An antibody Fv against the RNA-binding protein KhpA

The target is the clostridial RNA-binding protein KhpA, with the sequence: MSELVLFIAKSLVDNPDAVSVETKQDGDYTVIELHVAEGDMGKVIGKQGRIAKAIRTVVKAASVRENKKYMVEIA

The starting design is: VH: EVQLEESGPELVKPGASVKISCKASGYMFVLSRMNWLRQKPGQGLEWIGWVITIIIYRNEKFKDKATLTADTSSSIVYMHLSSLTSDDNAVYFCTRTDLTDGPTYWGEGTLLTVSS VL: DILMTQTPLSLPVSLGDQASISCRSSQSLVNEDGIFPLEWYLQKPGQSPTLLIYKGTDRASGVPDRFSGSGSGTDFTLKISRVEAEDLGVYYCFQNTLLPSTFGAGTKLEVK

Structure prediction before any mutation:
């Protein structure tokens, strides 16, 4: 799942080499922390959070295959 | 504009394999769910599987028949169908759902005819 | 697998009538967590299917308000308040929440 988030983020930003993801457990959730260059934050959040919501929707749709719960946090 | 371009009709012999393609244009492929479906003559719709960016799920019913792949840089999904028989005669559709809360778009379908 | 049972399989109507198509799932479909529990499609003769309803109740862009979706749990209904000639064809329900995704067998809406 973190590979999916990394791939999507690298496709959206101007500086893909600065993109990284970290995972941690928080109860039943696997938390995927996404880091991007400061100037790319707007590209992964989008107007009114539209892109961030889409990333979370994509992760949710793909996670049905794994029967696991994920959160995406954008730092 | 969102468009799906499927590969053209295929006429093949029993026992052969075929690889059909679906190219998406006009929107961010990485935020899409791409489906493959089939419709046998005079019958309903069957779901074969989906591609979500780099993640693939194929319906277990088709484990010995269909293999899904994607070229994300070109926005193309592929379906390889093997060991073809006349039971595989159908129109094969690709679809694209925009996961940013958008509609599902349908390709025009790929007619597959396996000669008797 | 999730079985989607549509009734009736054939629905003859007069133009202007109300039509009602039922779809029943073998397991509960849940719209929690933003997953789309049920979609309705219309396939006109010689055409690809087109989306009518998603999330069980939401009309797709350009779909007239004479189409409405309803239901909960395992029982879902598509209603057409006043059937027009352009509404004729085969209607499918589709669940894309649980794997594998499954279609109903279809309901042919036709003029009697």
């Amino acid at each position: 799942m973190s590979e999916l988030v990394l791939f999507i983020a690298k496709s959206l930003v101007d500086n893909p080499d600065a993109v990284s993801v970290e995972t941690k457990q928080d109860g039943d959730y696997t938390v995927i922390e996404l880091h991007v260059a400061e100037g790319d934050m707007g590209k992964v959040i989008g107007k009114q959070g539209r892109i961030a919501k889409a990333i979370r929707t994509v992760v949710k749709a793909a996670s049905v295959r794994e029967n696991k719960k994920y959160m995406v946090e954008i730092a | 504009e969102v468009q799906l371009e499927e590969s053209g009709p295929e006429l093949v012999k029993p026992g052969a394999s075929v690889k059909i393609s679906c190219k998406a244009s006009g929107y961010m492929f990485v935020l899409s769910r791409m489906n493959w479906l089939r419709q046998k003559p005079g019958q309903g719709l069957e779901w074969i599987g989906w591609v979500i960016t780099i993640i693939i799920y194929r319906n277990e019913k088709f484990k010995d028949k269909a293999t899904l792949t994607a070229d994300t840089s070109s926005s193309i999904v592929y379906m390889h169908l093997s060991s073809l028989t006349s039971d595989d005669n159908a129109v094969y559709f690709c679809t694209r759902t925009d996961l940013t809360d958008g509609p599902t778009y349908w390709g025009e379908g790929t007619l597959l005819t396996v000669s008797s | 697998d999730i079985l989607m049972t549509q009734t009736p399989l054939s629905l003859p109507v007069s133009l202007g009538d109300q039509a009602s198509i039922s779809c029943r799932s073998s397991q509960s479909l849940v719209n929690e967590d933003g997953i789309f529990p049920l979609e309705w499609y219309l396939q006109k003769p010689g055409q690809s299917p087109t989306l009518l309803i998603y999330k069980g109740t939401d009309r797709a862009s350009g779909v007239p308000d004479r189409f409405s979706g309803s239901g909960s749990g395992t029982d879902f209904t598509l209603k057409i308040s006043r059937v027009e000639a352009e509404d004729l064809g085969v209607y499918y329900c589709f669940q894309n929440t649980l794997l594998p995704s499954t279609f109903g067998a279809g309901t042919k809406l036709e003029v009697k």

All structures and binding effects described here come from computation, not experiment. Residues are numbered sequentially along each chain, not by an antibody scheme.

The starting Fv sits against the target's helices. Heavy-chain CDR-H1 covers target F7, S11, L12 and A54, while CDR-H2 stretches from target L4 and F7 to A61, A62 and R65. CDR-H3 reaches target R50, A54 and V58. Light-chain D33 forms a salt bridge with target K60, and light-chain L99 rests on target V64 and R65.

Round 1. The mutations are heavy-chain I54->Y and G102->D. The isoleucine lies against target E3, L4 and F7, while the glycine has no steady partner. With both introduced, predicted affinity rises, and this design becomes the current lead. Heavy-chain Y54 keeps target L4 and F7, D102 forms a salt bridge with target K53, and heavy-chain L31 gains target L12, I51 and I55. Aromatic packing and charge pairing may both contribute.

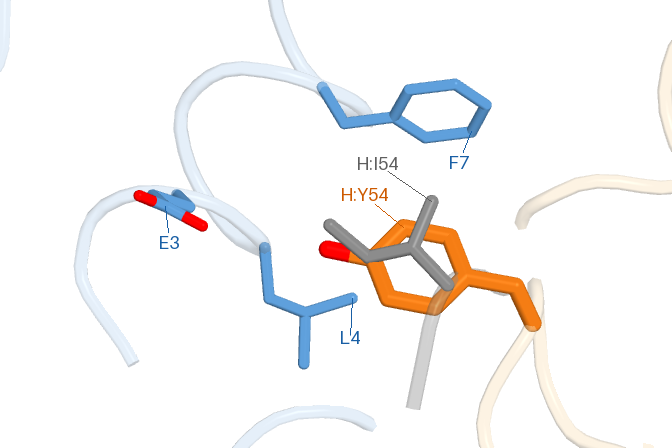
Heavy-chain I54->Y beside target E3, L4 and F7, with the old side chain gray, the new one orange and target residues blue. Only one of the repeated predictions is pictured each time, with dashes for its possible hydrogen bonds; the text goes by what most predictions agree on, which may be fewer bonds.

Round 2. Heavy-chain V30->Y, W50->Y, I56->T and D101->W come together. The first two positions touch target S11 and A61, and the others graze target R65 and R50. Carrying these mutations, the binder is predicted to interact far more weakly than the current lead. No reliable pose emerges, so contacts cannot explain the loss, although crowding by the larger heavy-chain Y30 is possible.

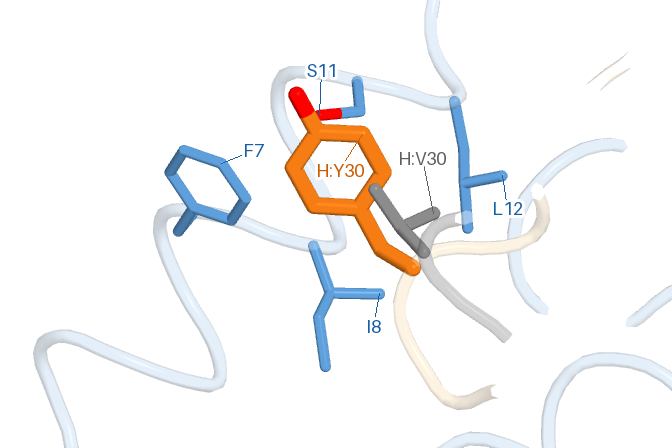
Heavy-chain V30->Y, overlaid on the earlier pose, with target F7, I8, S11 and L12.

Round 3. Heavy-chain Y57->Q replaces a ring lying on target V64 and R65, and light-chain K55->Y removes a positive charge near target K53. The pair pushes predicted binding downward. The glutamine hydrogen-bonds to target R65, the new tyrosine finds no partner, and heavy-chain D102 loses its salt bridge. Lost packing and charge pairing probably outweigh any relief from repulsion.

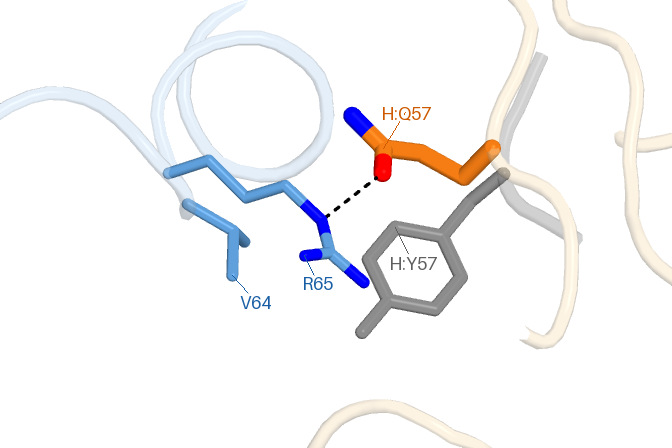
Heavy-chain Y57->Q with target V64 and R65.

Round 4. Heavy-chain Y54->L alters the contact with target L4 and F7, and heavy-chain L99->W the contact with target A54 and T57. Modelled in the complex, this variant appears to be a weaker binder. The new leucine keeps only target F7. The tryptophan adds target V58 and A61, but the salt bridge to target K53 disappears. Broader contact at one position apparently fails to repay losses elsewhere.

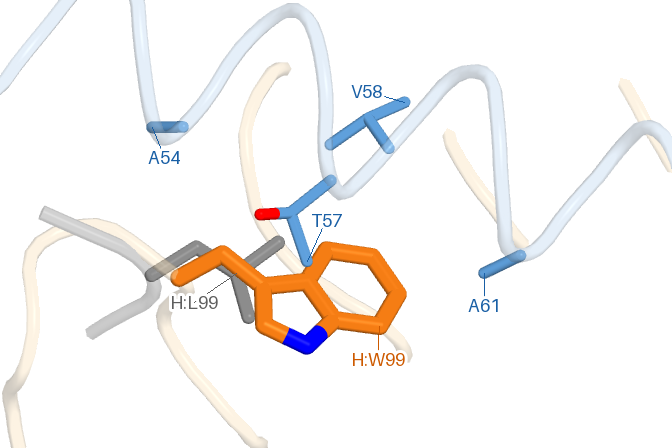
Heavy-chain L99->W with target A54, T57, V58 and A61.

Round 5. Heavy-chain L99->G removes the side chain on target A54 and T57, while light-chain L99->Y enlarges the one on target V64. With these introduced, computed affinity holds about steady, and the current lead stays. The glycine backbone hydrogen-bonds to target T57, and the tyrosine retains target V64. The heavy-chain leucine seems dispensable, perhaps because the backbone bond compensates.

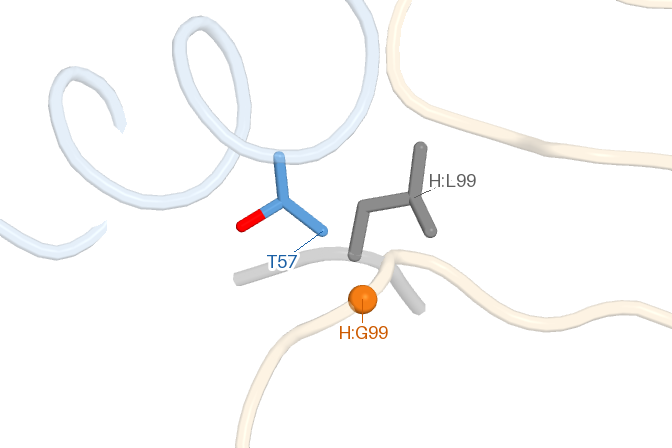
Heavy-chain L99->G near target T57, with the earlier binder overlaid on the new pose.

Round 6. Heavy-chain Y54->Q and I55->R change neighbours that together cover target L4, F7 and A62. Carrying both, the binder forms a much weaker predicted interaction than the current lead. It cannot be placed with confidence. A reasonable inference is that polar and charged side chains suit this nonpolar patch poorly, since burying them costs their contact with water.

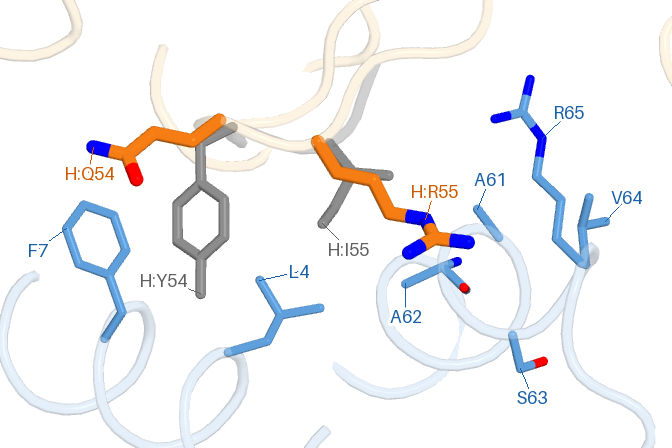
Heavy-chain I55->R and Y54->Q, overlaid on the earlier pose, near target L4, F7, A62 and R65.

Round 7. Heavy-chain L99->R replaces the leucine on target A54 and T57, and light-chain N31->G removes a glancing contact with target K60. Together they push expected binding sharply downward. The arginine still touches target A54 but lies near target R50, and the glycine makes no lasting contact. Repulsion between the two arginines is a likely contributor.

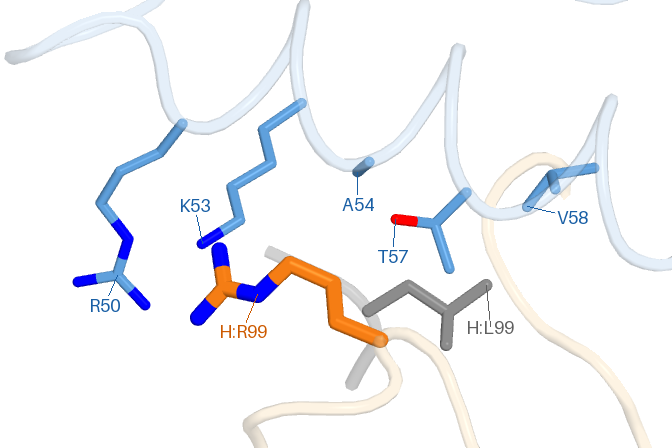
Heavy-chain L99->R with target R50, K53, A54 and T57.

Round 8. Heavy-chain T53->L and I56->Y accompany light-chain K55->V and L99->F. The threonine sits on target L4 and F7, the isoleucine brushes target R65, the lysine lies near target K53, and the leucine meets target V64. The modelled variant seems to bind more weakly. Heavy-chain L53 moves to target I8, the other new residues lack steady contacts, and heavy-chain Y54 loses target F7. The longer leucine may displace its aromatic neighbour.

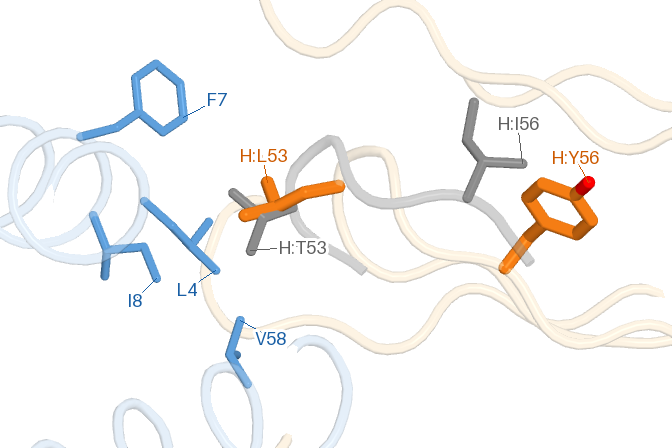
Heavy-chain T53->L and I56->Y with target L4, F7, I8 and V58.

Round 9. Heavy-chain Y54->P replaces the ring on target L4 and F7, and light-chain G56->A changes a residue with no steady contact. With the two introduced, predicted affinity falls steeply. Proline keeps only target L4, the alanine remains unengaged, and heavy-chain T53 loses both its partners. Besides removing the aromatic surface, proline probably distorts CDR-H2 by constraining its backbone.

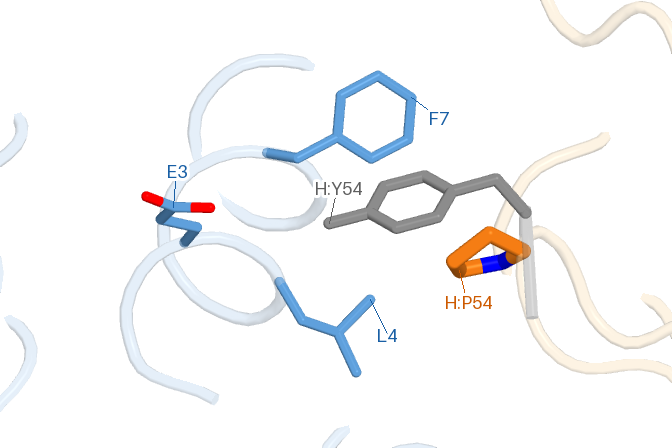
Heavy-chain Y54->P with target E3, L4 and F7.

Round 10. The heavy chain receives R33->Y, Y54->L, I56->W and D101->W. The old tyrosine covers target L4 and F7, while the other three skim target T57, R65 and R50, respectively. The resulting interaction is computed to be far weaker than the current lead's. Heavy-chain W56 lies against target R65, but heavy-chain Y33 remains marginal, and L54 and W101 have no steady partners. Losing the tyrosine's packing and the heavy-chain D102 salt bridge plausibly contributes.

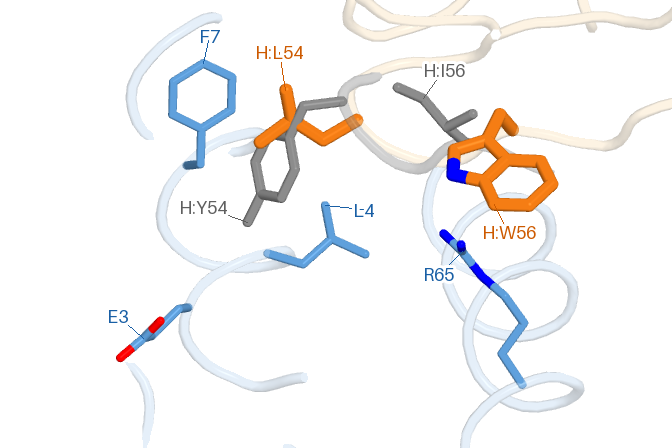
Heavy-chain Y54->L and I56->W with target L4, F7 and R65.

Round 11. Heavy-chain Y54->F, I55->Y and I56->Q join light-chain N31->L. The first two positions cover target L4, F7 and A62, and the others graze target R65 and K60. The set moves predicted binding downward. The three heavy-chain positions keep their partners, and only the faint touch on target K60 vanishes, so the contacts offer little explanation.

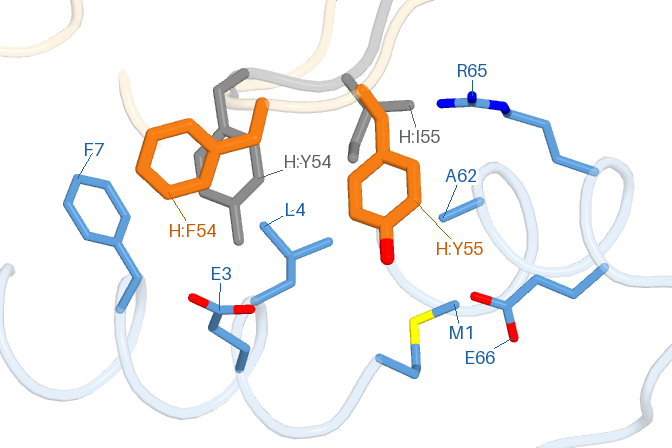
Heavy-chain I55->Y and Y54->F near target L4, F7, A62 and R65.

Round 12. The mutations are heavy-chain M28->P, T53->V, I56->T and L99->G. On the target, the methionine touches L12, the threonine L4 and F7, the isoleucine R65 (lightly), and the leucine A54 and T57. Modelled in the complex, this variant appears to bind more strongly and becomes the current lead. Proline and valine preserve the old contacts, while the threonine and glycine backbones hydrogen-bond to target R65 and T57. Heavy-chain V30 gains target F7, I8 and L12, although heavy-chain D102 loses its salt bridge. The loops may seat more closely, but no single mutation can be credited.

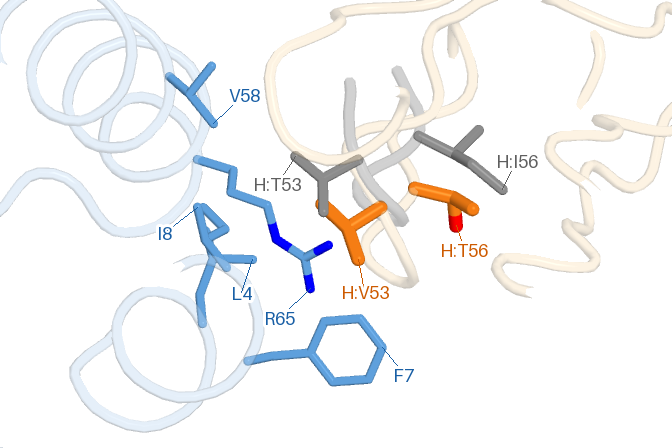
Heavy-chain T53->V and I56->T with target L4, F7, I8 and R65.

Round 13. Heavy-chain I52->Y enlarges a residue on target A61 and A62, and heavy-chain T100->W one on target A54. With both introduced, expected affinity drops greatly. The tyrosine shifts to target V58 and A61, the tryptophan meets target K53, and heavy-chain G99 loses its hydrogen bond. Large rings probably hinder close approach to this alanine-rich helical face.

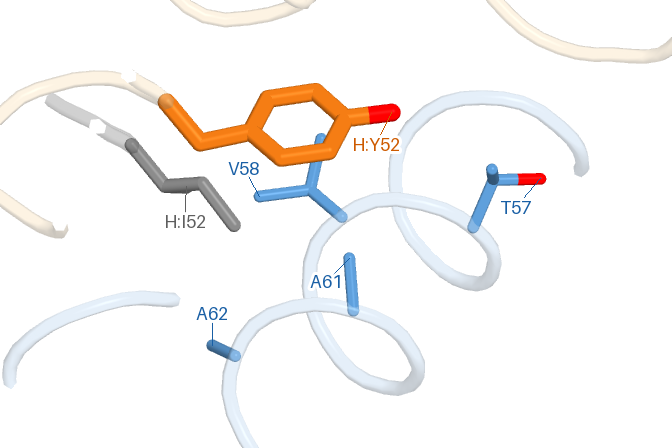
Heavy-chain I52->Y with target T57, V58, A61 and A62.

Round 14. Heavy-chain I52->L, Y54->S, Y57->R and G99->D are combined. The isoleucine covers target A61 and A62, and the first tyrosine covers target L4 and F7 while hydrogen-bonding to the L4 backbone. The second tyrosine brushes target R65, and the glycine bonds to target T57. This binder's predicted interaction is far weaker than the current lead's. Leucine slips to target V58, serine scarcely reaches target L4, arginine has no partner, and aspartate touches target T57 without the backbone bond. The losses likely accumulate.

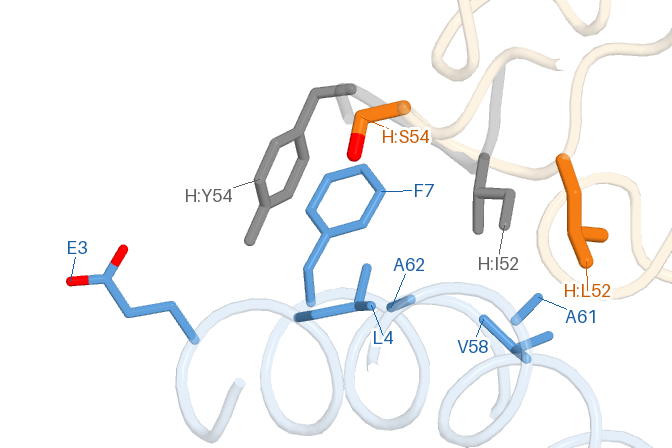
Heavy-chain I52->L and Y54->S with target L4, F7, V58, A61 and A62.

Round 15. Heavy-chain L31->I, S32->T and R33->S come with light-chain D33->N. The leucine nestles among target L12, I51, A54 and I55, the arginine rests on target A61, and the serine and aspartate skim target V58 and K60. These mutations drive computed binding far downward. The Fv adopts a different pose in which none of the four holds a contact. CDR-H1 shape may therefore help set the binding orientation.

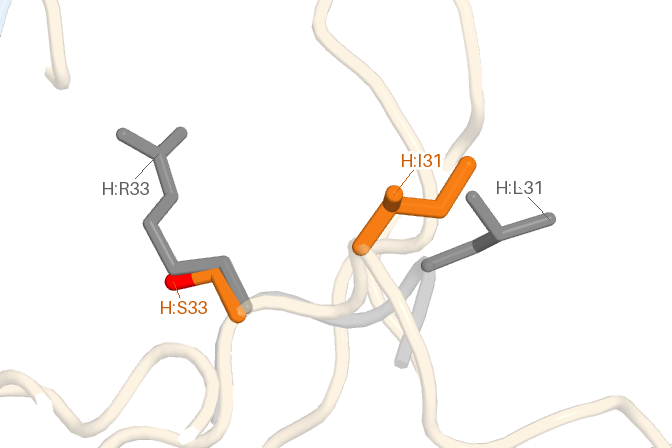
Heavy-chain L31->I and R33->S, with the earlier binder overlaid on the new pose and no target residue near enough to draw.

Round 16. Heavy-chain R33->I changes the residue on target A61, and heavy-chain P103->E one without a steady contact. The modelled variant is seemingly a stronger binder and becomes the current lead. Isoleucine keeps target A61, and the glutamate stays unpaired. Light-chain E32 and D33 gain salt bridges with target K69 and K60, while heavy-chain D101 loses one with target K53. Both mutations make the binder more negative, which plausibly suits this basic surface.

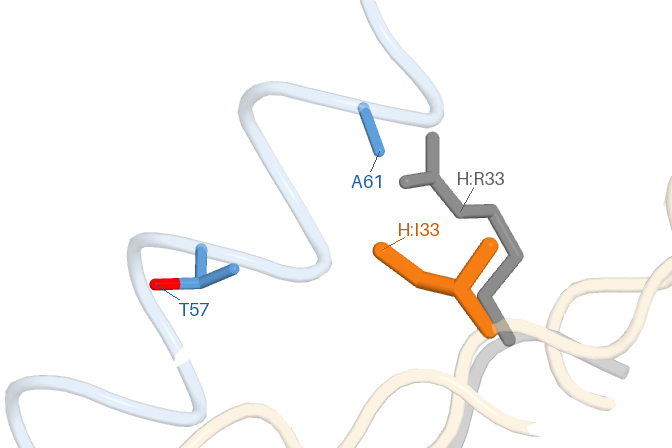
Heavy-chain R33->I with target T57 and A61.

Round 17. Heavy-chain I33->V shortens the side chain on target A61, and heavy-chain Y57->L replaces the ring on target R65. With these introduced, predicted affinity falls. Leucine retains target R65, but valine hardly reaches target A61. Light-chain E32 leaves target Y29 and K69 for K60, which light-chain D33 releases. Looser packing and rearranged salt bridges may share responsibility.

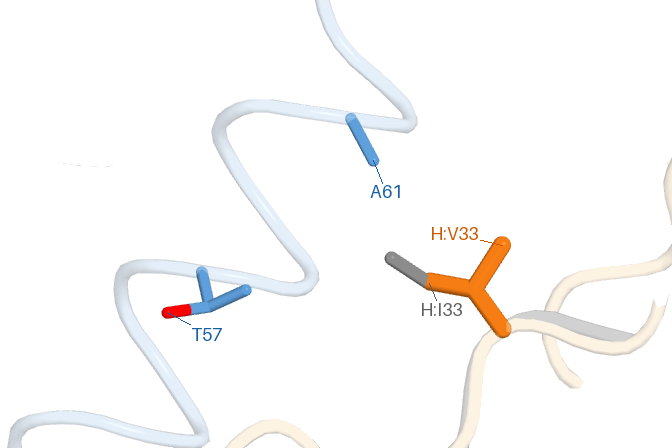
Heavy-chain I33->V with target T57 and A61.

Round 18. Heavy-chain V30->Y replaces a valine enclosed by target F7, I8, S11 and L12. Heavy-chain T100->D changes a residue that rests on target R50 and makes a backbone hydrogen bond to target K53. Carrying both, the binder is expected to interact far more weakly than the current lead. No dependable pose is found, as in round 2, which shares V30->Y. The site may be too small for tyrosine, though neither round isolates it.

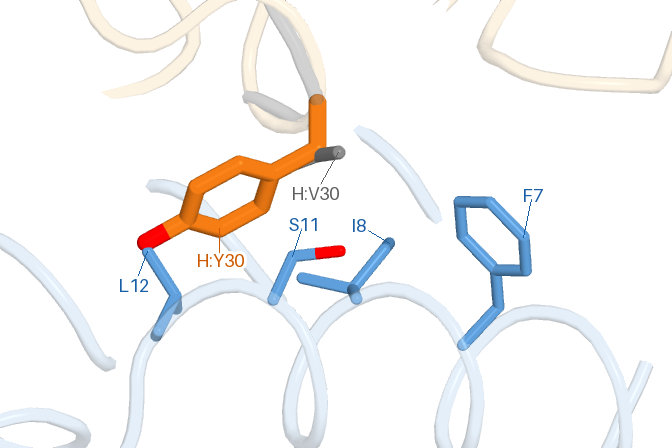
Heavy-chain V30->Y, superimposed on the earlier pose, with target F7, I8, S11 and L12.

The best design is that of round 16, predicted to bind far better than the start. It carries heavy-chain M28->P, R33->I, T53->V, I54->Y, I56->T, L99->G, G102->D and P103->E, giving: VH: EVQLEESGPELVKPGASVKISCKASGYPFVLSIMNWLRQKPGQGLEWIGWVIVYITYRNEKFKDKATLTADTSSSIVYMHLSSLTSDDNAVYFCTRTDGTDDETYWGEGTLLTVSS VL: DILMTQTPLSLPVSLGDQASISCRSSQSLVNEDGIFPLEWYLQKPGQSPTLLIYKGTDRASGVPDRFSGSGSGTDFTLKISRVEAEDLGVYYCFQNTLLPSTFGAGTKLEVK

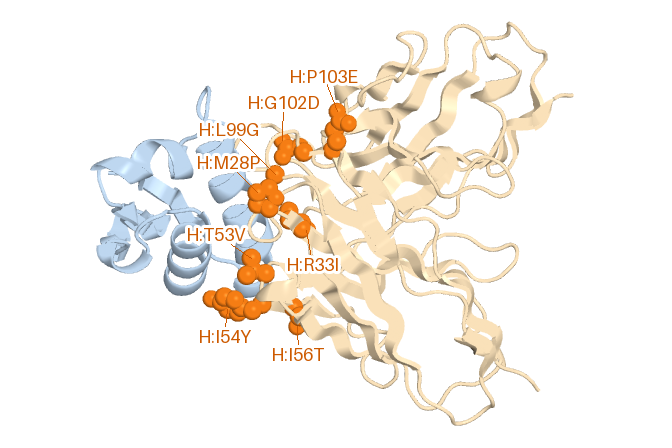
The final complex, with the target pale blue, the binder pale orange and side chains that differ from the start as orange spheres.

The predictions favor a closely fitted hydrophobic centre with an acidic rim, although each preference is inferred from combined mutations. In the heavy chain, compact V30 fits target F7, I8, S11 and L12, and L31 spans target L12, I51, A54 and I55. Heavy-chain V53, Y54 and I55 cover the target's L4 and F7 patch, where tyrosine supplies both a ring and a hydrogen bond. Target A61 and A62 suit medium aliphatic side chains, as in heavy-chain I33 and I52, while target R65 takes the rings of heavy-chain W50 and Y57.

Around this centre, the predictions favor small residues that bond through the backbone: heavy-chain T56 to target R65, and heavy-chain G99 and T100 to target K53 in the final model. Heavy-chain D102 and light-chain D33 and E32 pair with target K53, K60 and K69, respectively. The models disfavor bulky rings at heavy-chain 30 and 52, replacement of heavy-chain Y54 or Y57, charged or strongly polar residues over the nonpolar patch, and either charge at heavy-chain 99.